The target is bacterial 4-oxalocrotonate tautomerase: MATVIVLANTSLNEAHKKRFVEEIGTAVTESLQLPPQLKSITLQEFPRSNSTPKDYEEITFFVYTAPGKPVEAKRALVRNIQLTAERVLAGVNVKTIVIIKEHGDENVGVGGQLRLDQVQA

The starting binder is a nanobody, numbered sequentially along its chain: QVQLVESGGGVVQPGRSLRLSCAASGFTFSDDIMGWYRQAPGKQRELVAYIDLSTGETRYADSVKGRFTISRDNSKNTMYLQMNSLKPEDTAVYYCARISVNVSDRIYWGQGTQVTVSS

This is the structural model for those sequences.
């Protein structure tokens, strides 16, 4: 999975949240040249009192992905996340912060097993 | 261990066809995705076509829709890419790939096979 945790102090209605999650998922998988089945987007919203005040909407994206993505794919990723946020949050002055974390198979567990242990049968 | 071996690349004139094959071994999960990527000189590797092994669903990049067909032969554990109406812009190294859906987004690559379309 290309796993993304999104932290925002926005208050979107349910339809807007669904659109945001779906379109961010598409931006991530297309930028990384992955099939869409590998989307895994989680949005957490919180009140403005829970973050440093700013004159714009700041949205932080923690993108967890396997190693080997080229820098050009990462350039596309950060650019397309910003463009998607601007489009979905039209009329909002939005700034996206993207933090990319790469992890090997020894650092991923699914269903109680390391990925490292699941590739040998 | 997972092993993917491509074959069928070559040099052809525009408008001609090629069929790529990918023999897979060391594979134990039935819900993965198998696909073809290509990398042209100076460009990043791009996903061209894939088949979802759990549903049989196929998908294609817009640049190859209607010209390329992905298929599989489960009895031979082999995936194919039929490439029709080839264009110079299809020139690339083509890679067979396996992508696990239920784990990390790690891609297992073949060694690649060169396809060159020139007049």
């Amino acid at each position: 999975m290309a796993t993304v945790i999104v932290l925002a102090n926005t208050s979107l209605n349910e339809a807007h949240k669904k659109r945001f999650v779906e379109e961010i998922g598409t931006a991530v998988t297309e930028s990384l040249q992955l099939p869409p089945q590998l989307k895994s987007i989680t949005l957490q919203e919180f009140p403005r009192s829970n973050s440093t005040p700013k004159d714009y909407e700041e949205i932080t994206f923690f993108v967890y992905t396997a190693p080997g993505k080229p820098v050009e794919a990462k350039r596309a990723l950060v650019r397309n996340i910003q463009l998607t946020a601007e489009r979905v949050l039209a009329g909002v002055n939005v700034k996206t912060i993207v933090i990319i974390k790469e992890h090997g198979d020894e650092n991923v567990g699914v269903g109680g097993q390391l990925r490292l242990d699941q590739v040998q049968a | 261990q997972v092993q993917l071996v491509e074959s069928g690349g070559g040099v052809v004139q525009p408008g001609r066809s090629l069929r790529l094959s990918c023999a897979a071994s060391g594979f134990t999960f039935s819900d993965d995705i198998m696909g073809w990527y290509r990398q042209a000189p100076g460009k990043q590797r791009e996903l061209v076509a894939y088949i979802d092994l759990s549903t049989g669903e196929t998908r294609y990049a817009d640049s190859v829709k209607g010209r390329f067909t992905i298929s599989r032969d489960n009895s031979k554990n082999t995936m194919y890419l039929q490439m029709n109406s080839l264009k110079p812009e299809d020139t690339a190294v083509y890679y067979c790939a396996r992508i696990s859906v239920n784990v990390s987004d790690r891609i297992y690559w073949g060694q690649g096979t060169q396809v060159t379309v020139s007049s």

All structures and binding outcomes here are computed predictions, and none has been checked by experiment.

## Mutant 1: N102T

The starting nanobody is the first template, the best design so far. Its N102, in CDR3, only grazes target V110. Is N102T predicted to be an improvement over the template?

No, it is on par, and the template stays. T102 finds no steady partner, so the position seems to contribute little in this setting.

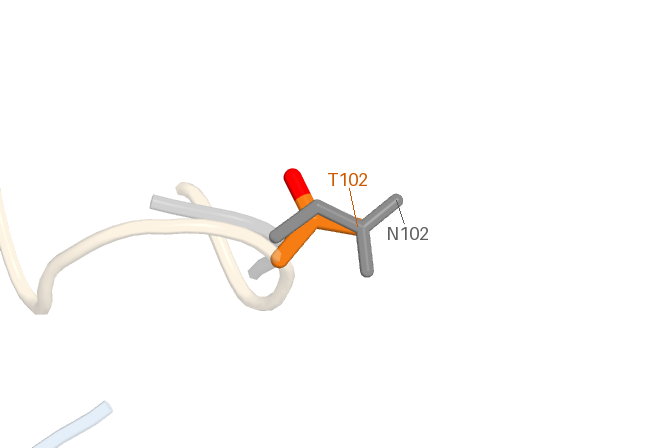
N102T has no target residue near enough to draw; close-ups show the old side chain in gray, the new one in orange and target residues in blue. The close-ups each come from a single predicted structure, whose polar contacts are dashed; the text follows the consensus of the predictions, so the two can differ.

## Mutant 2: V103L+S104V+R106V

In CDR3, V103 makes a backbone hydrogen bond with target M1 and rests against target V110 and R115. Binder S104 touches target V108, and R106 forms a salt bridge with target D105. What does V103L+S104V+R106V do to the predicted strength of the complex?

It weakens it greatly, leaving no reliable pose. Valine cannot keep the salt bridge, which is one plausible cause, but any of the substitutions could be responsible.

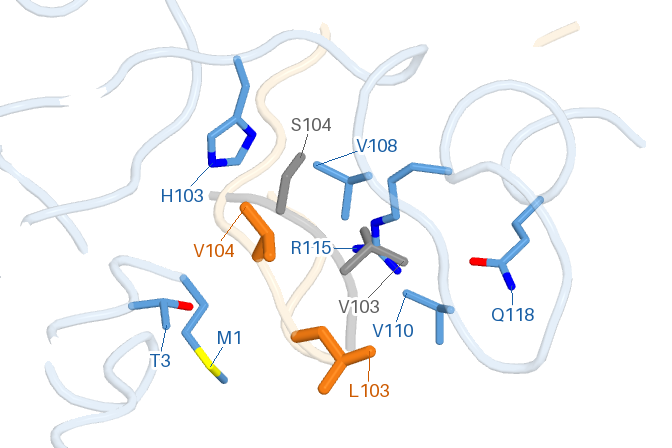
S104V and V103L are shown with target residues including M1, V108, V110 and R115.

## Mutant 3: D105N

The binder's D105, in CDR3, nestles among target M1, A2, L34 and T65, hydrogen-bonds to T65 and the A66 backbone, and forms a salt bridge with K69. Does D105N strengthen the binder's modelled hold?

No, predicted binding gets weaker. The pose shifts, and N105 touches target M1 and makes a backbone hydrogen bond to R115. Despite some new packing elsewhere, binder V103 and Y108 lose their hydrogen bonds and I107 leaves target L34. Asparagine is nearly the same shape as aspartate, so the negative charge probably anchors this loop.

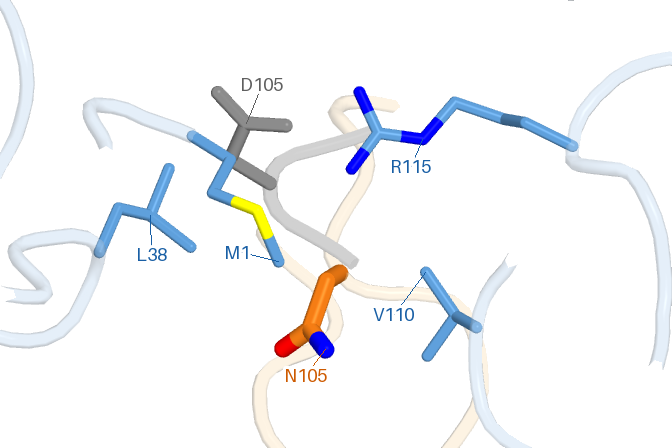
D105N, with the old binder laid onto the new pose, is shown with target M1, L38, V110 and R115.

## Mutant 4: I33V+V103P+Y108W

I33, in CDR1, lies against target P35 and Q37. In CDR3, V103 bonds to the target's M1 backbone, while Y108 hydrogen-bonds to target R115 and touches V119. Is predicted binding preserved in I33V+V103P+Y108W?

No, it is reduced. V33 reaches only target P35, P103 sits against target V108 and V110 without the M1 bond, and W108 keeps only target V119. Binder D52 also loses its bond to target Q37. Proline lacks a backbone NH and tryptophan a hydroxyl, so missing hydrogen bonds may explain the decline.

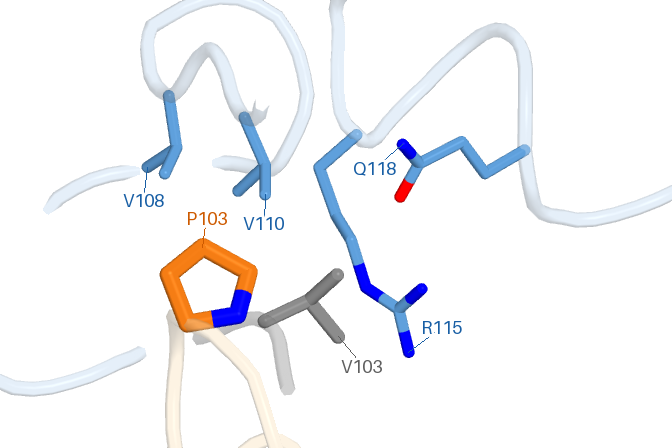
V103P is shown with target V108, V110, R115 and Q118.

## Mutant 5: I99N

I99, in CDR3, rests on target P35 and L38. Is I99N expected to improve on the template?

No, it is a large step backward in predicted binding, and no dependable pose emerges. Proline and leucine offer a nonpolar surface, which probably suits isoleucine far better than an amide that needs hydrogen-bonding partners.

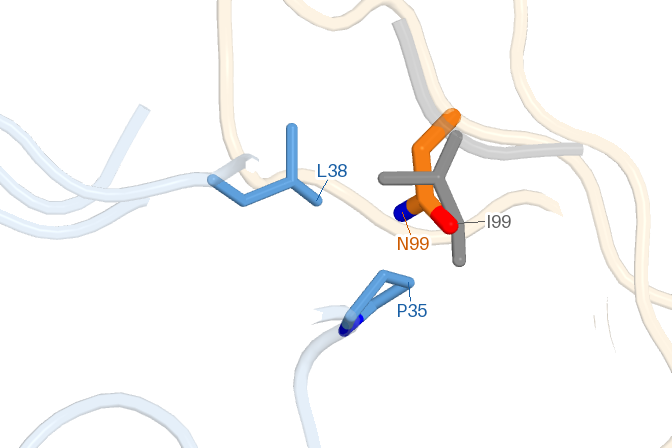
I99N is shown with target P35 and L38.

## Mutant 6: S100Y

S100, in CDR3, only brushes target L38 and R115. What does S100Y do to the computed strength of the complex?

It strengthens it, and this mutant becomes the template. Y100 lies against target R115, where an aromatic ring probably supplies a surface that serine is too small to offer. Binder Q1 and S104 gain backbone hydrogen bonds with target A121 and M1, respectively, and binder R106 now touches target A66.

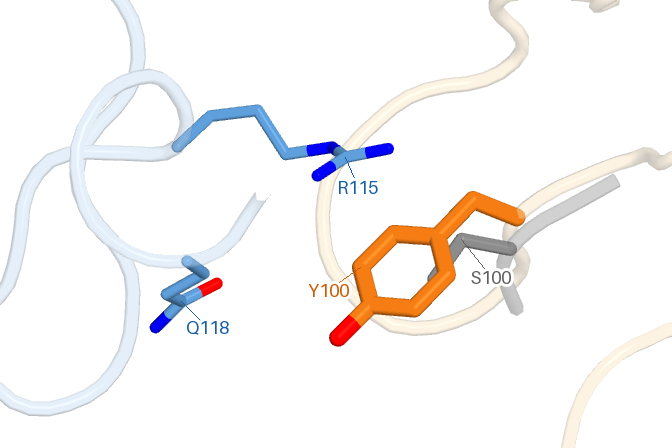
S100Y is shown with target R115 and Q118.

## Mutant 7: N102T

In the template carrying Y100, binder N102 still only skims target V110. Does N102T strengthen the predicted hold here?

No, modelled binding gets weaker. T102 makes only glancing contact with target M1 and R115, and binder Q1 loses its bond to target A121. The local contacts do not explain the drop, but the contrast with mutant 1 suggests that a substitution's effect depends on its neighbors.

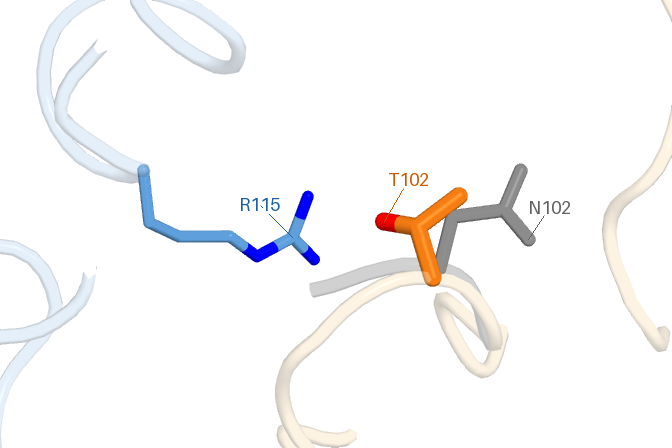
N102T is shown with target R115.

## Mutant 8: S30D+D52I+R106Y

S30, in CDR1, has no steady target contact, and D52, in CDR2, hydrogen-bonds to target Q37. Binder R106 touches target A66 and pairs with target D105. Is predicted binding preserved in S30D+D52I+R106Y?

No, it is sharply reduced, and the binder cannot be placed with confidence. Removing a hydrogen-bonding group and a salt-bridging charge together may be too costly, though their effects cannot be separated.

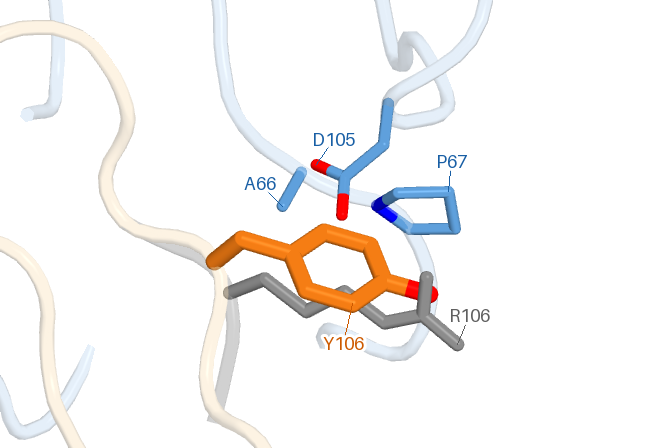
R106Y is shown with target A66, P67 and D105.

## Mutant 9: S104Y+D105N+Y108V

Binder S104 bonds to the target's M1 backbone, binder D105 engages target T65, A66 and K69, and binder Y108 now hydrogen-bonds to target D105 and touches V119. Is S104Y+D105N+Y108V a predicted improvement?

No, it is a major step backward, with no trustworthy pose. D105N is harmful alone in mutant 3 and likely contributes here, while the share of the other substitutions is unknown.

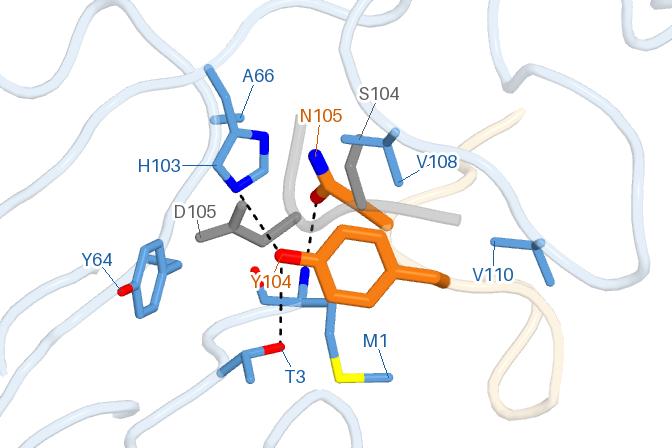
D105N and S104Y are shown with target residues including M1, Y64, A66 and V108.

## Mutant 10: S30D+N102T+V103A

Binder S30 has no steady partner, N102 grazes target V110, and V103 lies against target V108, V110 and R115. What does S30D+N102T+V103A do to the modelled strength of the complex?

It strengthens it, and all three substitutions join Y100 in the template. T102 settles against target V110 and makes a backbone hydrogen bond to R115, while binder V101 gains a backbone bond with target M1. A103 touches the target only lightly, and D30 has no steady contact. Since N102T alone does not help, the smaller alanine may let the loop reseat, but no mutant isolates that effect.

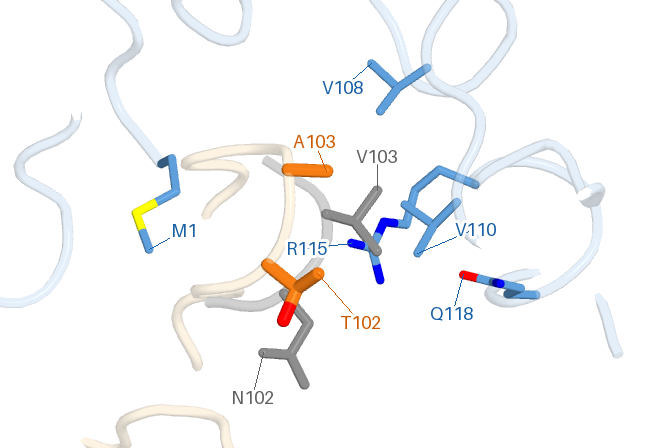
V103A and N102T are shown with target M1, V108, V110, R115 and Q118.

## Mutant 11: Y50R+A103Y+D105G

Y50, in CDR2, covers target P35, P36 and Q37 and hydrogen-bonds to Q37. Binder A103 brushes target M1, H103, V108 and V110, and binder D105 bonds to target T65, A66 and K69. Does Y50R+A103Y+D105G strengthen the predicted hold?

No, computed binding gets much weaker, and no convincing pose is found. Glycine removes the carboxylate and arginine replaces a ring suited to the target's prolines. Either could hurt, as could the bulk at binder position 103.

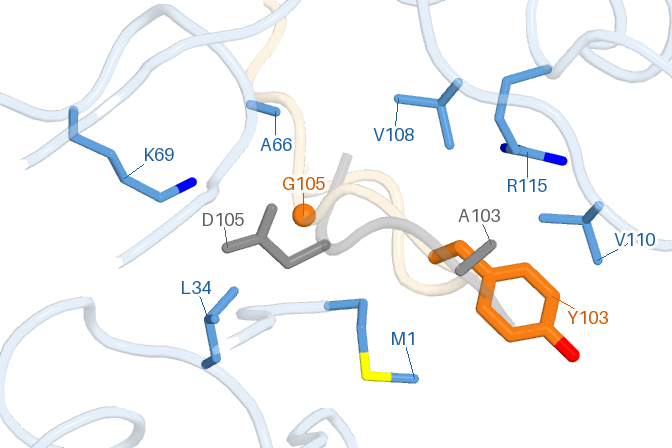
D105G and A103Y are shown with target residues including M1, A66, K69 and V110.

## Mutant 12: F29Y+S104N+D105E

F29, in CDR1, has no steady contact in this template. Binder S104 bonds to target M1, and binder D105 to target T65, A66 and K69. Is predicted binding preserved in F29Y+S104N+D105E?

No, it is greatly reduced, even though E105 keeps the hydrogen bonds and salt bridge. Y29 finds no partner, N104 touches target R115, and binder positions 101 and 104 both lose their backbone bonds with target M1. The longer glutamate or larger asparagine may push the loop out of register.

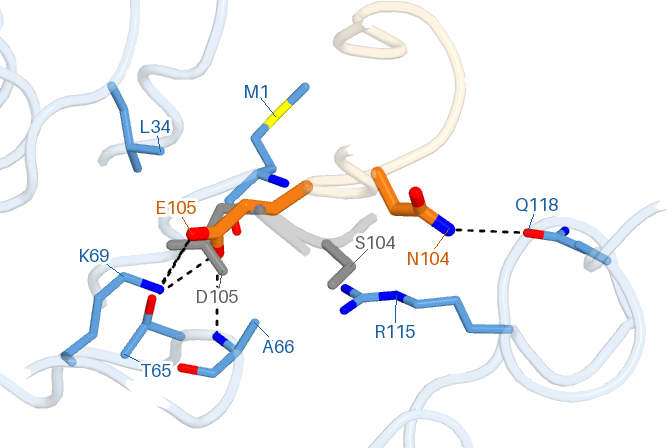
D105E and S104N are shown with target residues including M1, T65, K69 and R115.

## Mutant 13: Y50V+Y100Q+I107Y

Binder Y50 covers target P35 through Q37, Y100 lies against target R115 and V119, and I107, in CDR3, touches target L34. Is Y50V+Y100Q+I107Y expected to bind better than the template?

No, it is a large predicted setback, with no pose reliable enough to interpret. Losing both aromatic surfaces probably costs packing, and tyrosine may fit poorly beside target L34.

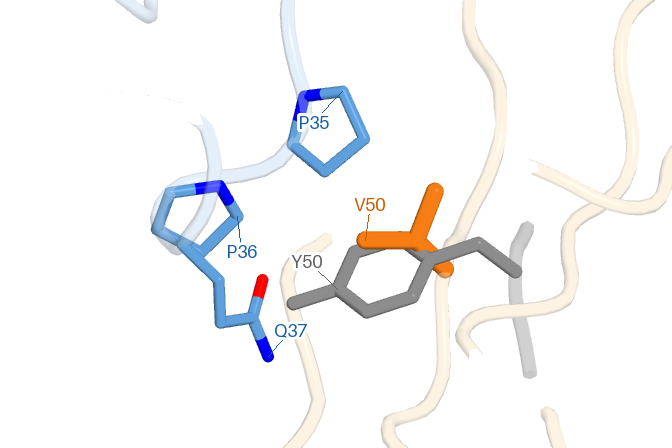
Y50V is shown with target P35, P36 and Q37.

## Mutant 14: I99V+V101I+A103W

In CDR3, I99 rests on target P35 and L38, V101 touches target L38 and bonds to the M1 backbone, and A103 skims the target around V110. What does I99V+V101I+A103W do to the predicted strength of the complex?

It weakens it severely. V99 keeps the same partners and W103 meets target V110, but I101 loses both the M1 bond and the L38 contact. Binder D52 also lets go of target Q37. Added bulk at 101 or 103 may unseat the loop.

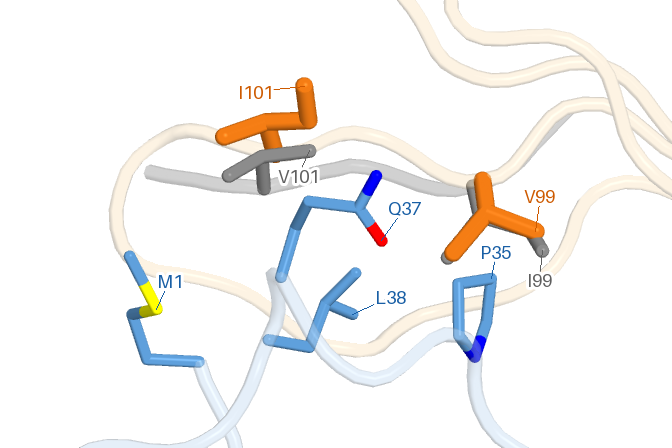
I99V and V101I are shown with target M1, P35, Q37 and L38.

## Mutant 15: I33L+R106T+I107L

Binder I33 touches target P35 and Q37, R106 forms its salt bridge with target D105, and I107 contacts target L34. Does I33L+R106T+I107L strengthen the modelled hold?

No, predicted binding gets far weaker. L33 keeps the same partners, T106 trades the salt bridge for a hydrogen bond, and L107 loses steady contact. Some new packing appears, but binder Y50, D52 and V101 lose their hydrogen bonds. The charge at 106 and the side-chain shape at 107 may both matter.

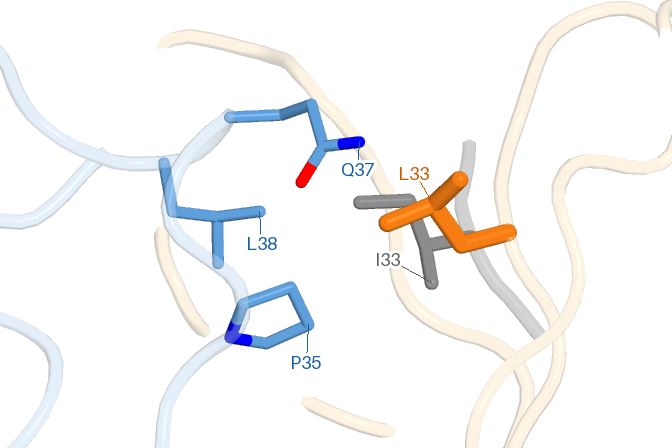
I33L is shown with target P35, Q37 and L38.

## Mutant 16: I33W+Y100I+A103W

Binder I33 sits on target P35 and Q37, Y100 on target R115 and V119, and A103 lightly near target V110. Is computed binding preserved in I33W+Y100I+A103W?

No, it is heavily reduced. W33 adds target L38 to its contacts and W103 touches target V110, but I100 only grazes target L38 and R115. Binder I99 loses target L38, and V101 loses its bond to target M1. The tryptophans may gain their contacts by displacing more useful ones.

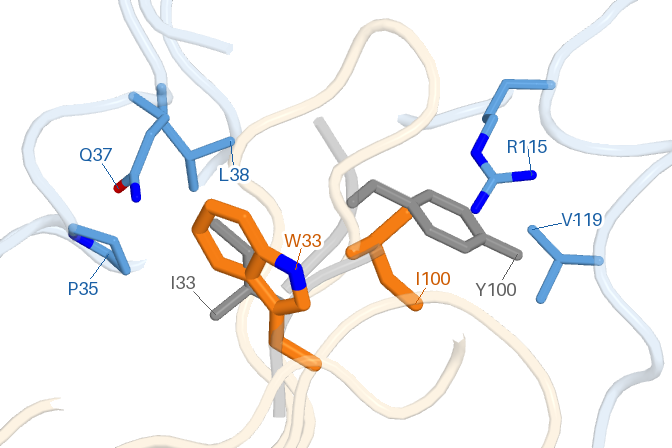
I33W and Y100I are shown with target P35, Q37, L38, R115 and V119.

## Mutant 17: M34D+D52P+S54D

M34, in CDR1, and S54, in CDR2, have no steady target contacts, while binder D52 hydrogen-bonds to target Q37. Is M34D+D52P+S54D a predicted improvement over the template?

Yes, it is an improvement and becomes the template. D34 and D54 have no steady partners, and P52 only brushes target Q37. Elsewhere, binder F27 gains contact with target Q118, and F29 with target R115 and V119, while binder Y100 leaves target R115 and Q44 leaves target E72. The benefit may be indirect, through a repositioned CDR1, and cannot be assigned to one substitution.

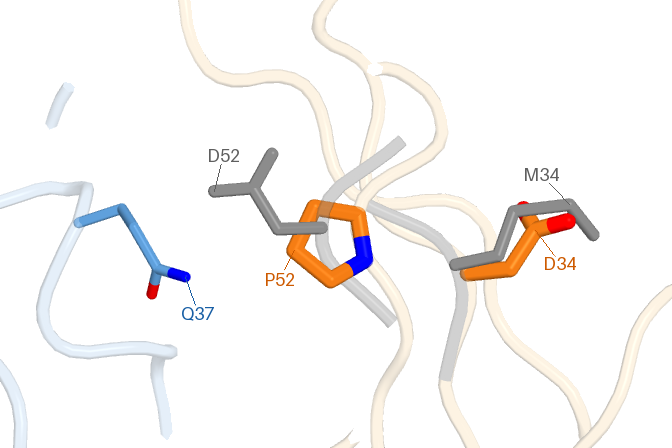
D52P and M34D are shown with target Q37.

## What the predictions favor

The best design is mutant 17, which carries S30D+M34D+D52P+S54D+S100Y+N102T+V103A. Its interface is modelled with confidence, and it is predicted to bind far better than the start: QVQLVESGGGVVQPGRSLRLSCAASGFTFDDDIDGWYRQAPGKQRELVAYIPLDTGETRYADSVKGRFTISRDNSKNTMYLQMNSLKPEDTAVYYCARIYVTASDRIYWGQGTQVTVSS

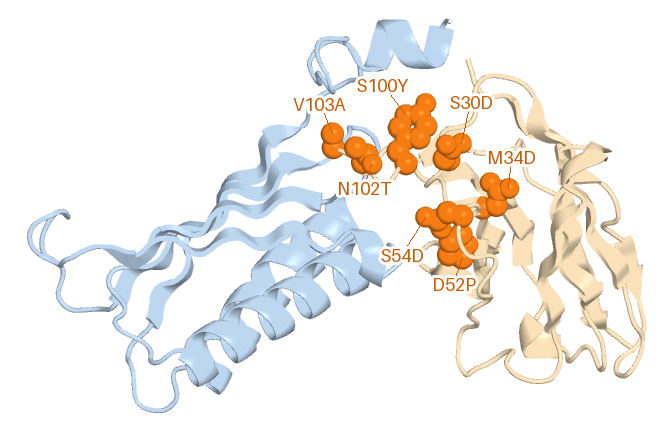
The final complex shows the target in pale blue and the binder in pale orange, with side chains that differ from the start as orange spheres.

The predictions favor a CDR3 whose backbone bonds to target M1 through positions 101 and 104. Aspartate at binder 105 suits target T65, A66 and K69, and arginine at 106 complements target D105. Threonine at 102 beside a small residue at 103 appears to suit this fit, although threonine alone gives no gain.

Around target L34 through L38, the favored binder side chains are nonpolar or aromatic: I33, Y50, I99, V101 and I107. Framework Y37 and L47 add hydrogen bonds to target Q33. The binder's aromatic F27, F29 and Y100 cover the target helix bearing R115, Q118 and V119, while the hydrogen bond from binder position 52 appears dispensable.

The clearest things to avoid are a polar residue such as asparagine at 99 and loss of the charge at 105, each of which lowers predicted binding alone. With less certainty, because the evidence comes from combined substitutions, the predictions also disfavor enlarging 101, 103 or 104, lengthening the acid at 105, removing the charge at 106, replacing I107, and giving up the rings at 50 and 100.